# Fitting a nanobody to a bacterial HEPN domain-containing protein

This site on a bacterial HEPN domain-containing protein mixes greasy and charged chemistry. A binder has to cover prolines, leucines and a phenylalanine while accommodating the glutamates and lysines beside them. All structures and shifts in binding described here are calculated by a model, and none is measured.

Target sequence: MNALVAEWLAKAEQDYHSARRDYRARKFPNYDGAGFHAQQCIEKYLKGFLVSCGQPSAWGHDLLAITEKCLPFFPELELEKPLLALLTKFGVRYRYPGESALKADAKNAIKAMEQLRKLIREKLKLSD

Starting nanobody: QVQLQESGGGLVQTGGSLRLSCKASGRTFNIEIMAWSRQAPGKQREFVASIDFSKDRTYYSGSVKGRFTVSRDNAKETVYLQMNDLKPEDSAVYYCAAKEGLRGSGVASYRVYWGRGTQVTVSS

Here is the predicted structure of the unmutated complex.
């Protein structure tokens, strides 16, 4: 494995675990944090995928924009655009004062993260 | 290495058709997917269509689905993009891409190749 790819995936896995901890916390769940980390997890997975193809990593937090660069080599993501759009909203909408995520919003972000993480890991052959 | 050569671009009226070709040459036997992308002036490059050779499946962006068809010849060295019912917003430089599967211990590695592009212009 390319060392830079491995680093992107390790950082993505940190966000994966942070999202789940924030969602599952018994006393003080952090639904804004769960959604944010879910978006960050997938952003880093997509950037790792681009690096695995010898492409420069994309800039920014818009998962649909990053996905557009992945699509020639990862066309299955076209079917996942609704989930990618959902997660992009969490990367911005709940970071600042004015709105807070409900438990249901965070649950949807976690489900989207789980589905996309599985798809990207399969594409990268990480489960073998 | 793999080299990609696009051809078949040109000027066409709205509602017309074109067929693009992308010929792959060199060490092509490990190519797993070939794809078309396009870039209009002042816009980001966008995905158009792809064909996955290992799964024998095709994929299309929403903006071209139903109008464009990607296919390959039996030799698997040439991929076509049949473009029907063309619109002015389809005007762009069209690029062919190929993904070569490389194997490393534990994680798949890939190599990607891009063509130089062919201009498609759709007049009103």
């Amino acid at each position: 494995m390319n060392a830079l790819v491995a680093e992107w995936l390790a950082k993505a896995e940190q966000d994966y675990h942070s999202a789940r901890r924030d969602y599952r916390a018994r006393k003080f769940p952090n639904y804004d944090g769960a959604g944010f980390h879910a978006q960050q997890c997938i952003e880093k997975y997509l950037k790792g995928f681009l690096v695995s193809c010898g492409q420069p990593s994309a800039w920014g937090h818009d998962l649909l924009a990053i996905t557009e660069k992945c699509l020639p080599f990862f066309p299955e993501l076209e079917l996942e655009k609704p989930l990618l759009a959902l997660l992009t909203k969490f990367g911005v909408r709940y970071r600042y004062p004015g709105e807070s995520a409900l438990k249901a919003d965070a649950k949807n972000a976690i489900k989207a993260m789980e589905q996309l993480r599985k798809l990207i890991r399969e594409k990268l052959k990480l489960s073998d | 290495q793999v080299q990609l050569q696009e051809s078949g671009g040109g000027l066409v009226q709205t509602g017309g058709s074109l067929r693009l070709s992308c010929k792959a040459s060199g060490r092509t036997f490990n190519i797993e997917i070939m794809a078309w992308s396009r870039q209009a002036p002042g816009k980001q490059r966008e995905f158009v269509a792809s064909i996955d050779f290992s799964k024998d499946r095709t994929y299309y962006s929403g903006s071209v689905k139903g109008r464009f068809t990607v296919s390959r010849d039996n030799a698997k060295e040439t991929v076509y993009l049949q473009m029907n019912d063309l619109k002015p917003e389809d005007s762009a430089v069209y690029y062919c891409a190929a993904k070569e599967g490389l194997r490393g211990s534990g994680v798949a590695s890939y190599r990607v190749y891009w063509g130089r592009g062919t201009q498609v212009t759709v007049s009103s």

Numbering runs sequentially along each chain, without an antibody scheme. Each mutant is made from and compared with the reference, the best design so far, and its edits carry forward only if it becomes the new reference.

## CDR3 and its neighbours around target C53 and F73

The first mutant combines Y59->D, Y110->P and V112->I, and is predicted to be severely damaging. In the reference, Y59 of CDR2 lies against target P75 and E76. In CDR3, Y110 touches target C53 and hydrogen-bonds to the backbone of target K123, while V112 covers target C53 and F73. The mutant has no reliable pose. Losing two aromatic rings is a plausible cause, though no edit is isolated.

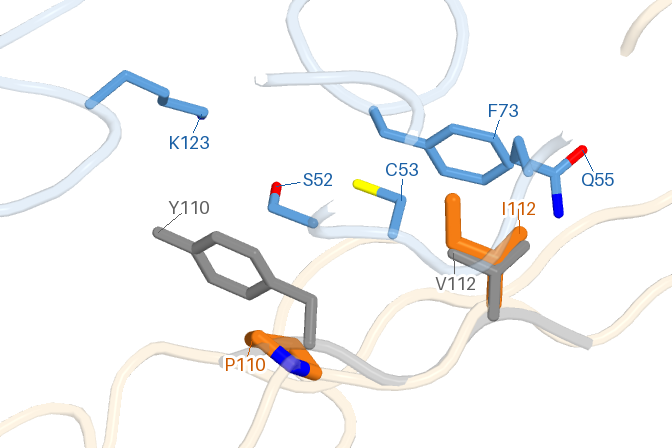
Y110->P and V112->I overlaid on the reference pose near target C53, F73 and K123, with old side chains gray, new ones orange and target residues blue. In every panel, a dashed line is a polar contact in that particular model; the text counts only contacts that most of the models share.

With S50->E, K99->D and Y110->L, computed binding goes down sharply. K99 in CDR3 normally rests on target F73 and hydrogen-bonds to its backbone, while S50 in CDR2 grazes target P72 and P75. Two new carboxylates probably suit these nonpolar rings poorly, and leucine lacks the hydroxyl of Y110.

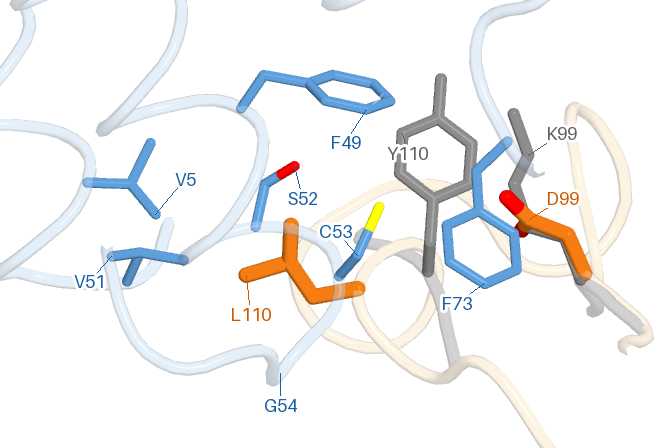
Y110->L and K99->D overlaid on the reference pose, with target F49, S52, C53 and F73.

A108->D alone is predicted to impair binding. This CDR3 alanine sits against target K125, so a salt bridge might seem available, but no dependable complex emerges. The spot may favor small nonpolar packing over a charge that needs water.

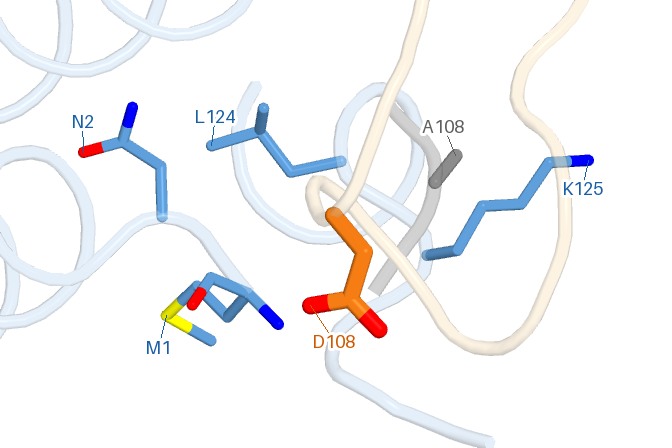
A108->D overlaid on the reference pose beside target M1, N2, L124 and K125.

The mutant carrying I33->F, V107->L and V112->I is predicted to bind more weakly. I33 in CDR1 only brushes target P72 and P75, and V107 in CDR3 contacts target M1 and L126. All three edits stay hydrophobic but add bulk, which suggests a problem of shape.

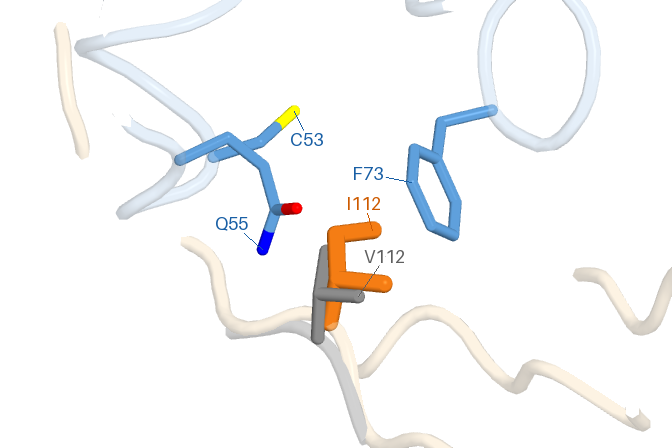
V112->I overlaid on the reference pose among target C53, Q55 and F73.

Pairing S50->E with V107->S is predicted to be strongly deleterious. Glutamate again lands near the target's prolines, while serine offers little to the greasy side chains of target M1 and L126. Either could account for the loss.

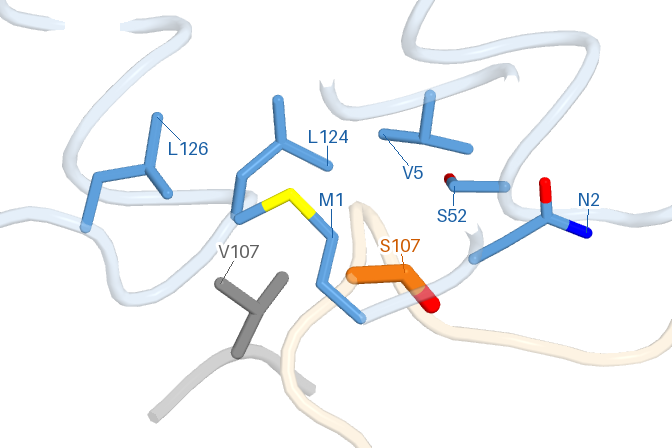
V107->S overlaid on the reference pose, with target M1, V5, L124 and L126.

Computed binding also falls with S50->G and A98->N. Both original residues are marginal contacts, with A98 in CDR3 just reaching target F73. The mutant cannot be placed reliably, and these light contacts do not explain the drop.

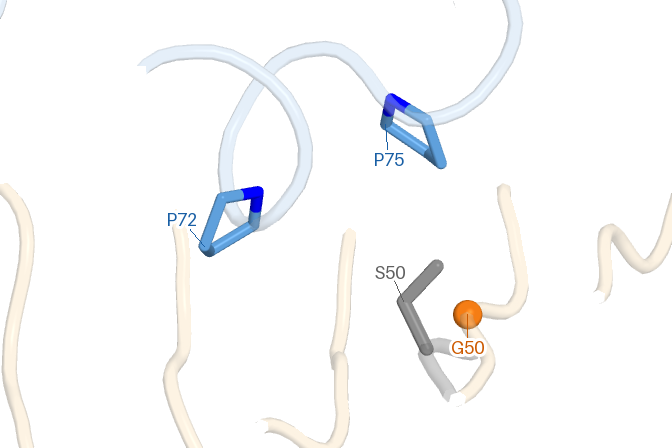
S50->G beside target P72 and P75.

A97->L is predicted to impair binding greatly. The alanine, at the base of CDR3, meets target F73 directly. A methyl group apparently fits where a branched leucine has too little room.

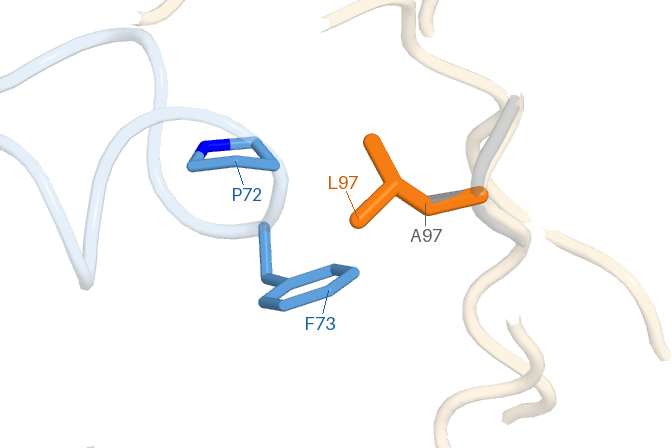
A97->L overlaid on the reference pose next to target P72 and F73.

## The charged flanks at target K125 and E76

G101->Y is predicted to be highly beneficial, and this mutant becomes the reference. The CDR3 glycine has no persistent partner, whereas tyrosine lies against target K125, plausibly using its ring to cover the lysine's hydrocarbon stem. Binder E32 also gains a salt bridge to that lysine, and V107 picks up target V5 and L124, so the benefit may extend beyond the ring itself.

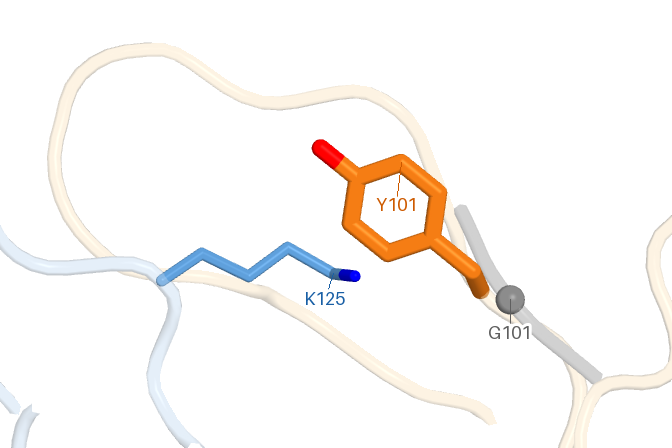
G101->Y beside target K125.

Y59->I with A108->R is predicted to bind far more weakly. In this reference, A108 nestles against target L124 and K125 and shares a backbone hydrogen bond with the leucine. Arginine would bring bulk and positive charge next to the lysine, while isoleucine removes the flat ring from target P75.

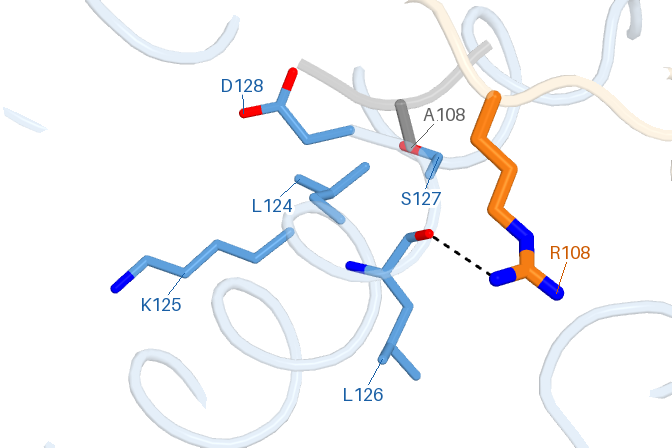
A108->R with target residues L124 through D128.

After K55->D and S105->I, computed binding drops steeply. K55 in CDR2 forms a salt bridge with target E76, and aspartate would turn that attraction into repulsion. S105 in CDR3 hardly reaches target N2, making the charge reversal the likelier cause.

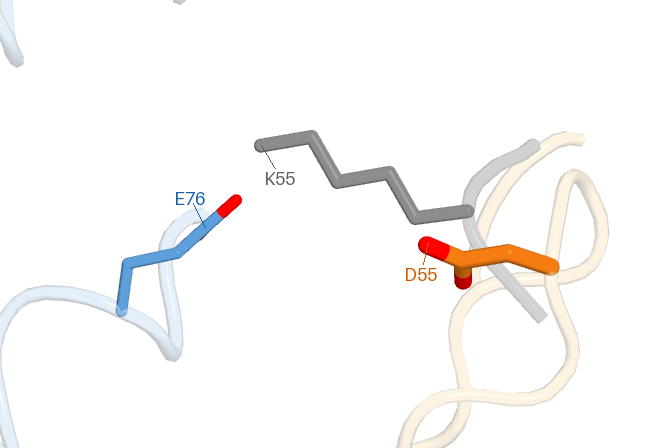
K55->D overlaid on the reference pose near target E76.

Together, S50->T, K55->R and Y59->F are predicted to be very damaging. T50 keeps the serine's current contact with target P75 and adds a hydrogen bond to the backbone of target P72. However, R55 loses the salt bridge to target E76 while staying near the like charge of target K123, and F59 holds target P75 but releases E76. Framework G62 also loses its backbone hydrogen bond to target E78. These losses along the acidic flank seem to outweigh the gain.

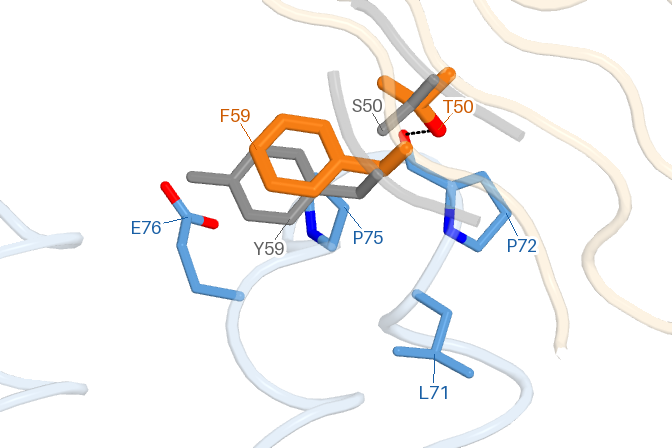
S50->T and Y59->F with target L71, P72, P75 and E76.

## Along the CDR3 loop

G106->P is predicted to be strongly deleterious. Glycine and proline both merely skim target K125, but elsewhere binder I33 and A97 lose their packing against target F73. Proline's restricted backbone may reshape the loop and disturb those distant contacts.

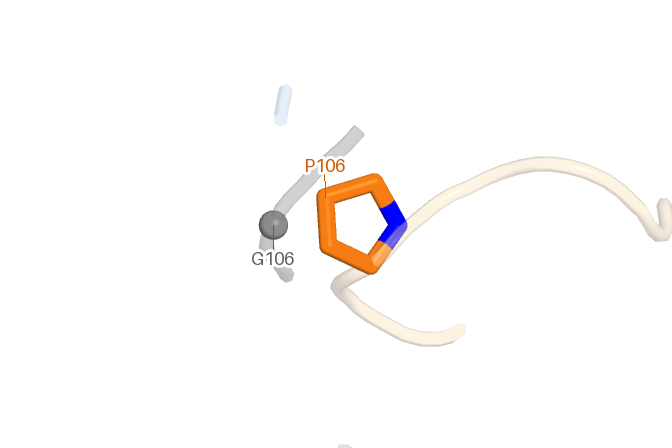
G106->P, with no target residue close enough to draw.

For R103->L, computed binding goes down a long way. The arginine has no lasting contact with the target and the mutant has no trustworthy pose, so the contacts leave this unexplained.

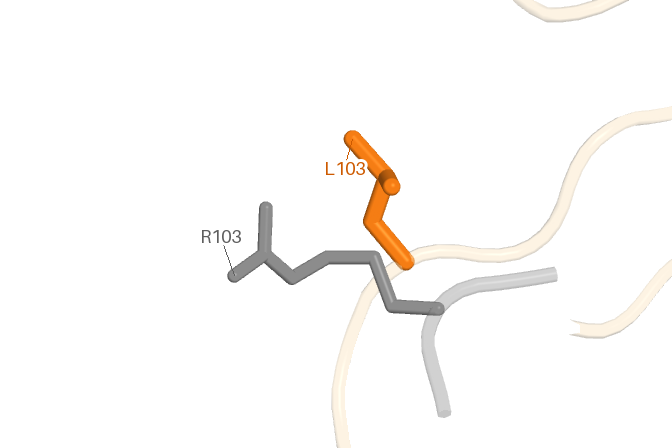
R103->L overlaid on the reference pose, with no target residue within drawing range.

Y110->L by itself is predicted to impair binding severely. The tyrosine touches target S52, C53 and K125, and hydrogen-bonds to the backbones of target S52 and K123. Leucine stays hydrophobic but lacks the ring, reach and hydroxyl, some combination of which this position appears to need.

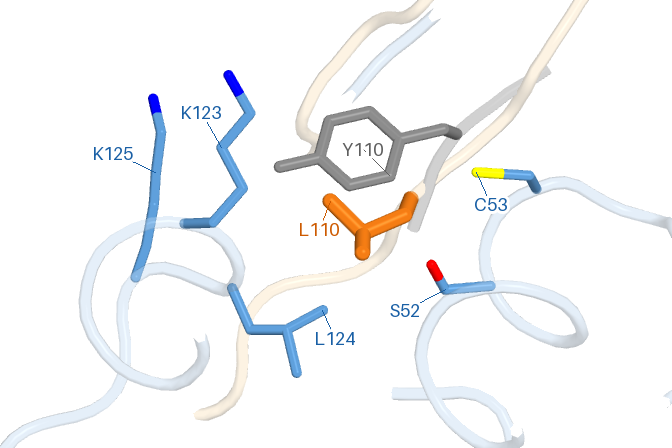
Y110->L among target S52, C53, K123 and K125.

The combination of F29->S, K99->S and S109->L is predicted to improve binding, and all three edits join Y101 in the reference. Position 29 in CDR1 has no steady contact before or after. S99 still touches target F73, giving up a hydrogen bond but removing a positive charge near target K123. L109 settles against target S52, which the serine only grazes.

Elsewhere, Y59 gains target L79, Y110 trades packing on target S52 for F49, and the E32 salt bridge disappears. Less repulsion and fuller packing are both reasonable explanations, but no single edit can take the credit.

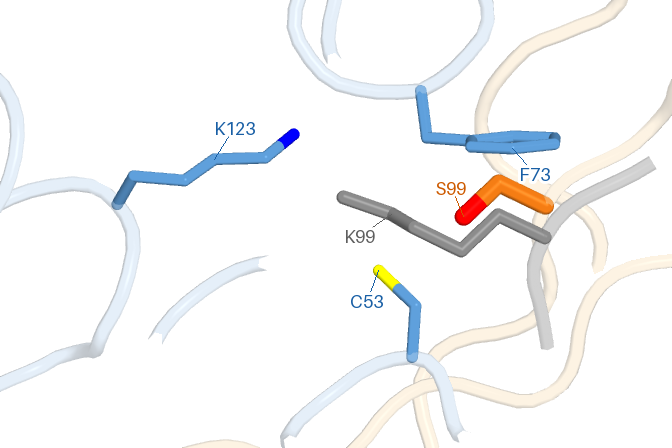
K99->S with target C53, F73 and K123.

A98->H is predicted to be highly damaging. The alanine's faint contact with target F73 disappears, and the nanobody adopts a different pose. The larger side chain may disturb how the base of CDR3 is seated.

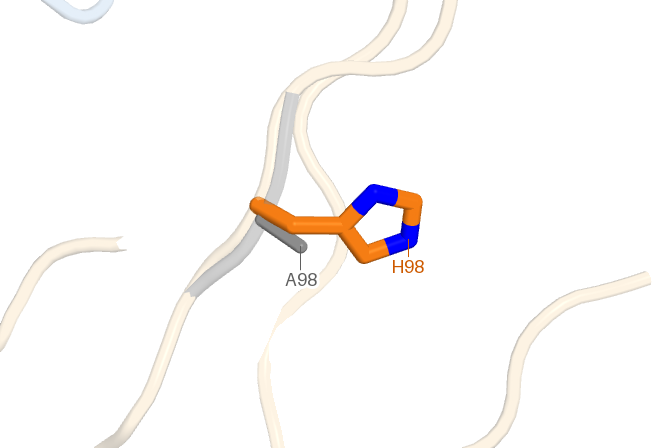
A98->H with the old binder overlaid on the new pose and no target residue close enough to draw.

## CDR2 over target P75

With S50->G and S105->A, computed binding goes up, and this mutant becomes the reference. Glycine largely withdraws from target P75, while framework F47 moves its packing from target P72 to P75, perhaps using the freed space. A105 lightly touches target N2, E32 regains its salt bridge to target K125, and A97 loses target F73. Because S50->G also appears in the less favorable pairing with A98->N, its value may depend on context, or the partner edits may decide both outcomes.

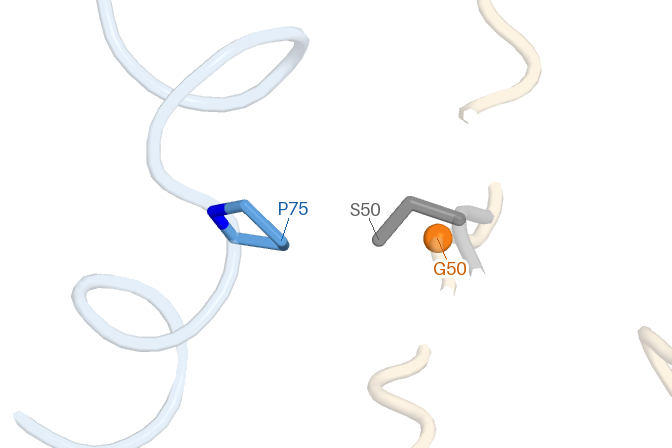
S50->G beside target P75.

The Y59->N mutant is predicted to bind much more weakly. The tyrosine now spans target P75, E76 and L79. Asparagine is probably too short and polar to cover that surface, and no convincing pose results.

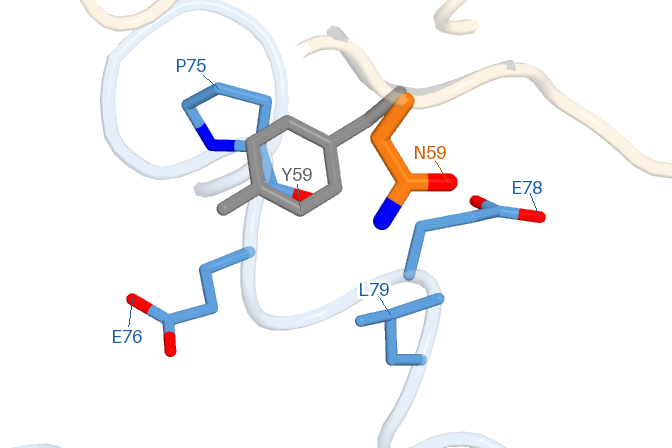
Y59->N overlaid on the reference pose, with target P75, E76, E78 and L79.

## The whole interface

The best design carries F29->S, S50->G, K99->S, G101->Y, S105->A and S109->L, and is predicted to bind far more tightly than the start.

Final sequence: QVQLQESGGGLVQTGGSLRLSCKASGRTSNIEIMAWSRQAPGKQREFVAGIDFSKDRTYYSGSVKGRFTVSRDNAKETVYLQMNDLKPEDSAVYYCAASEYLRGAGVALYRVYWGRGTQVTVSS

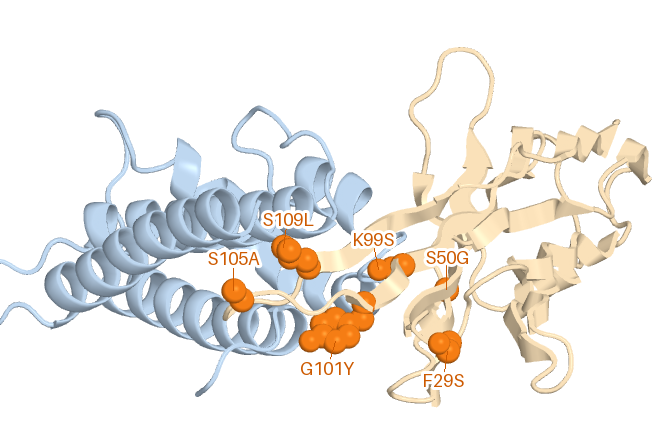
The final complex, with the target pale blue, the binder pale orange and side chains that differ from the start as orange spheres.

The predictions favor close nonpolar coverage of target P72, F73 and P75, supplied by binder I33, A35, F47, V112 and W114, with small residues at nearby positions 50, 97 and 98. On the acidic flank, they favor lysine at 55 to pair with target E76 and tyrosine at 59 to lie across it and its neighbours.

Near the target's C-terminus, they favor tyrosine at 101, the only gain traced to a single edit, with E32 pairing with target K125. Valine at 107, alanine at 108 and leucine at 109 provide nonpolar packing, and tyrosine at 110 combines packing with hydrogen bonds to the target backbone.

They argue against acids near the target's prolines, charge at 108, bulk at 97 or 98, and replacing the tyrosines at 59 and 110. G106 and R103 are also best kept, since even a residue with little direct contact can matter greatly to computed binding.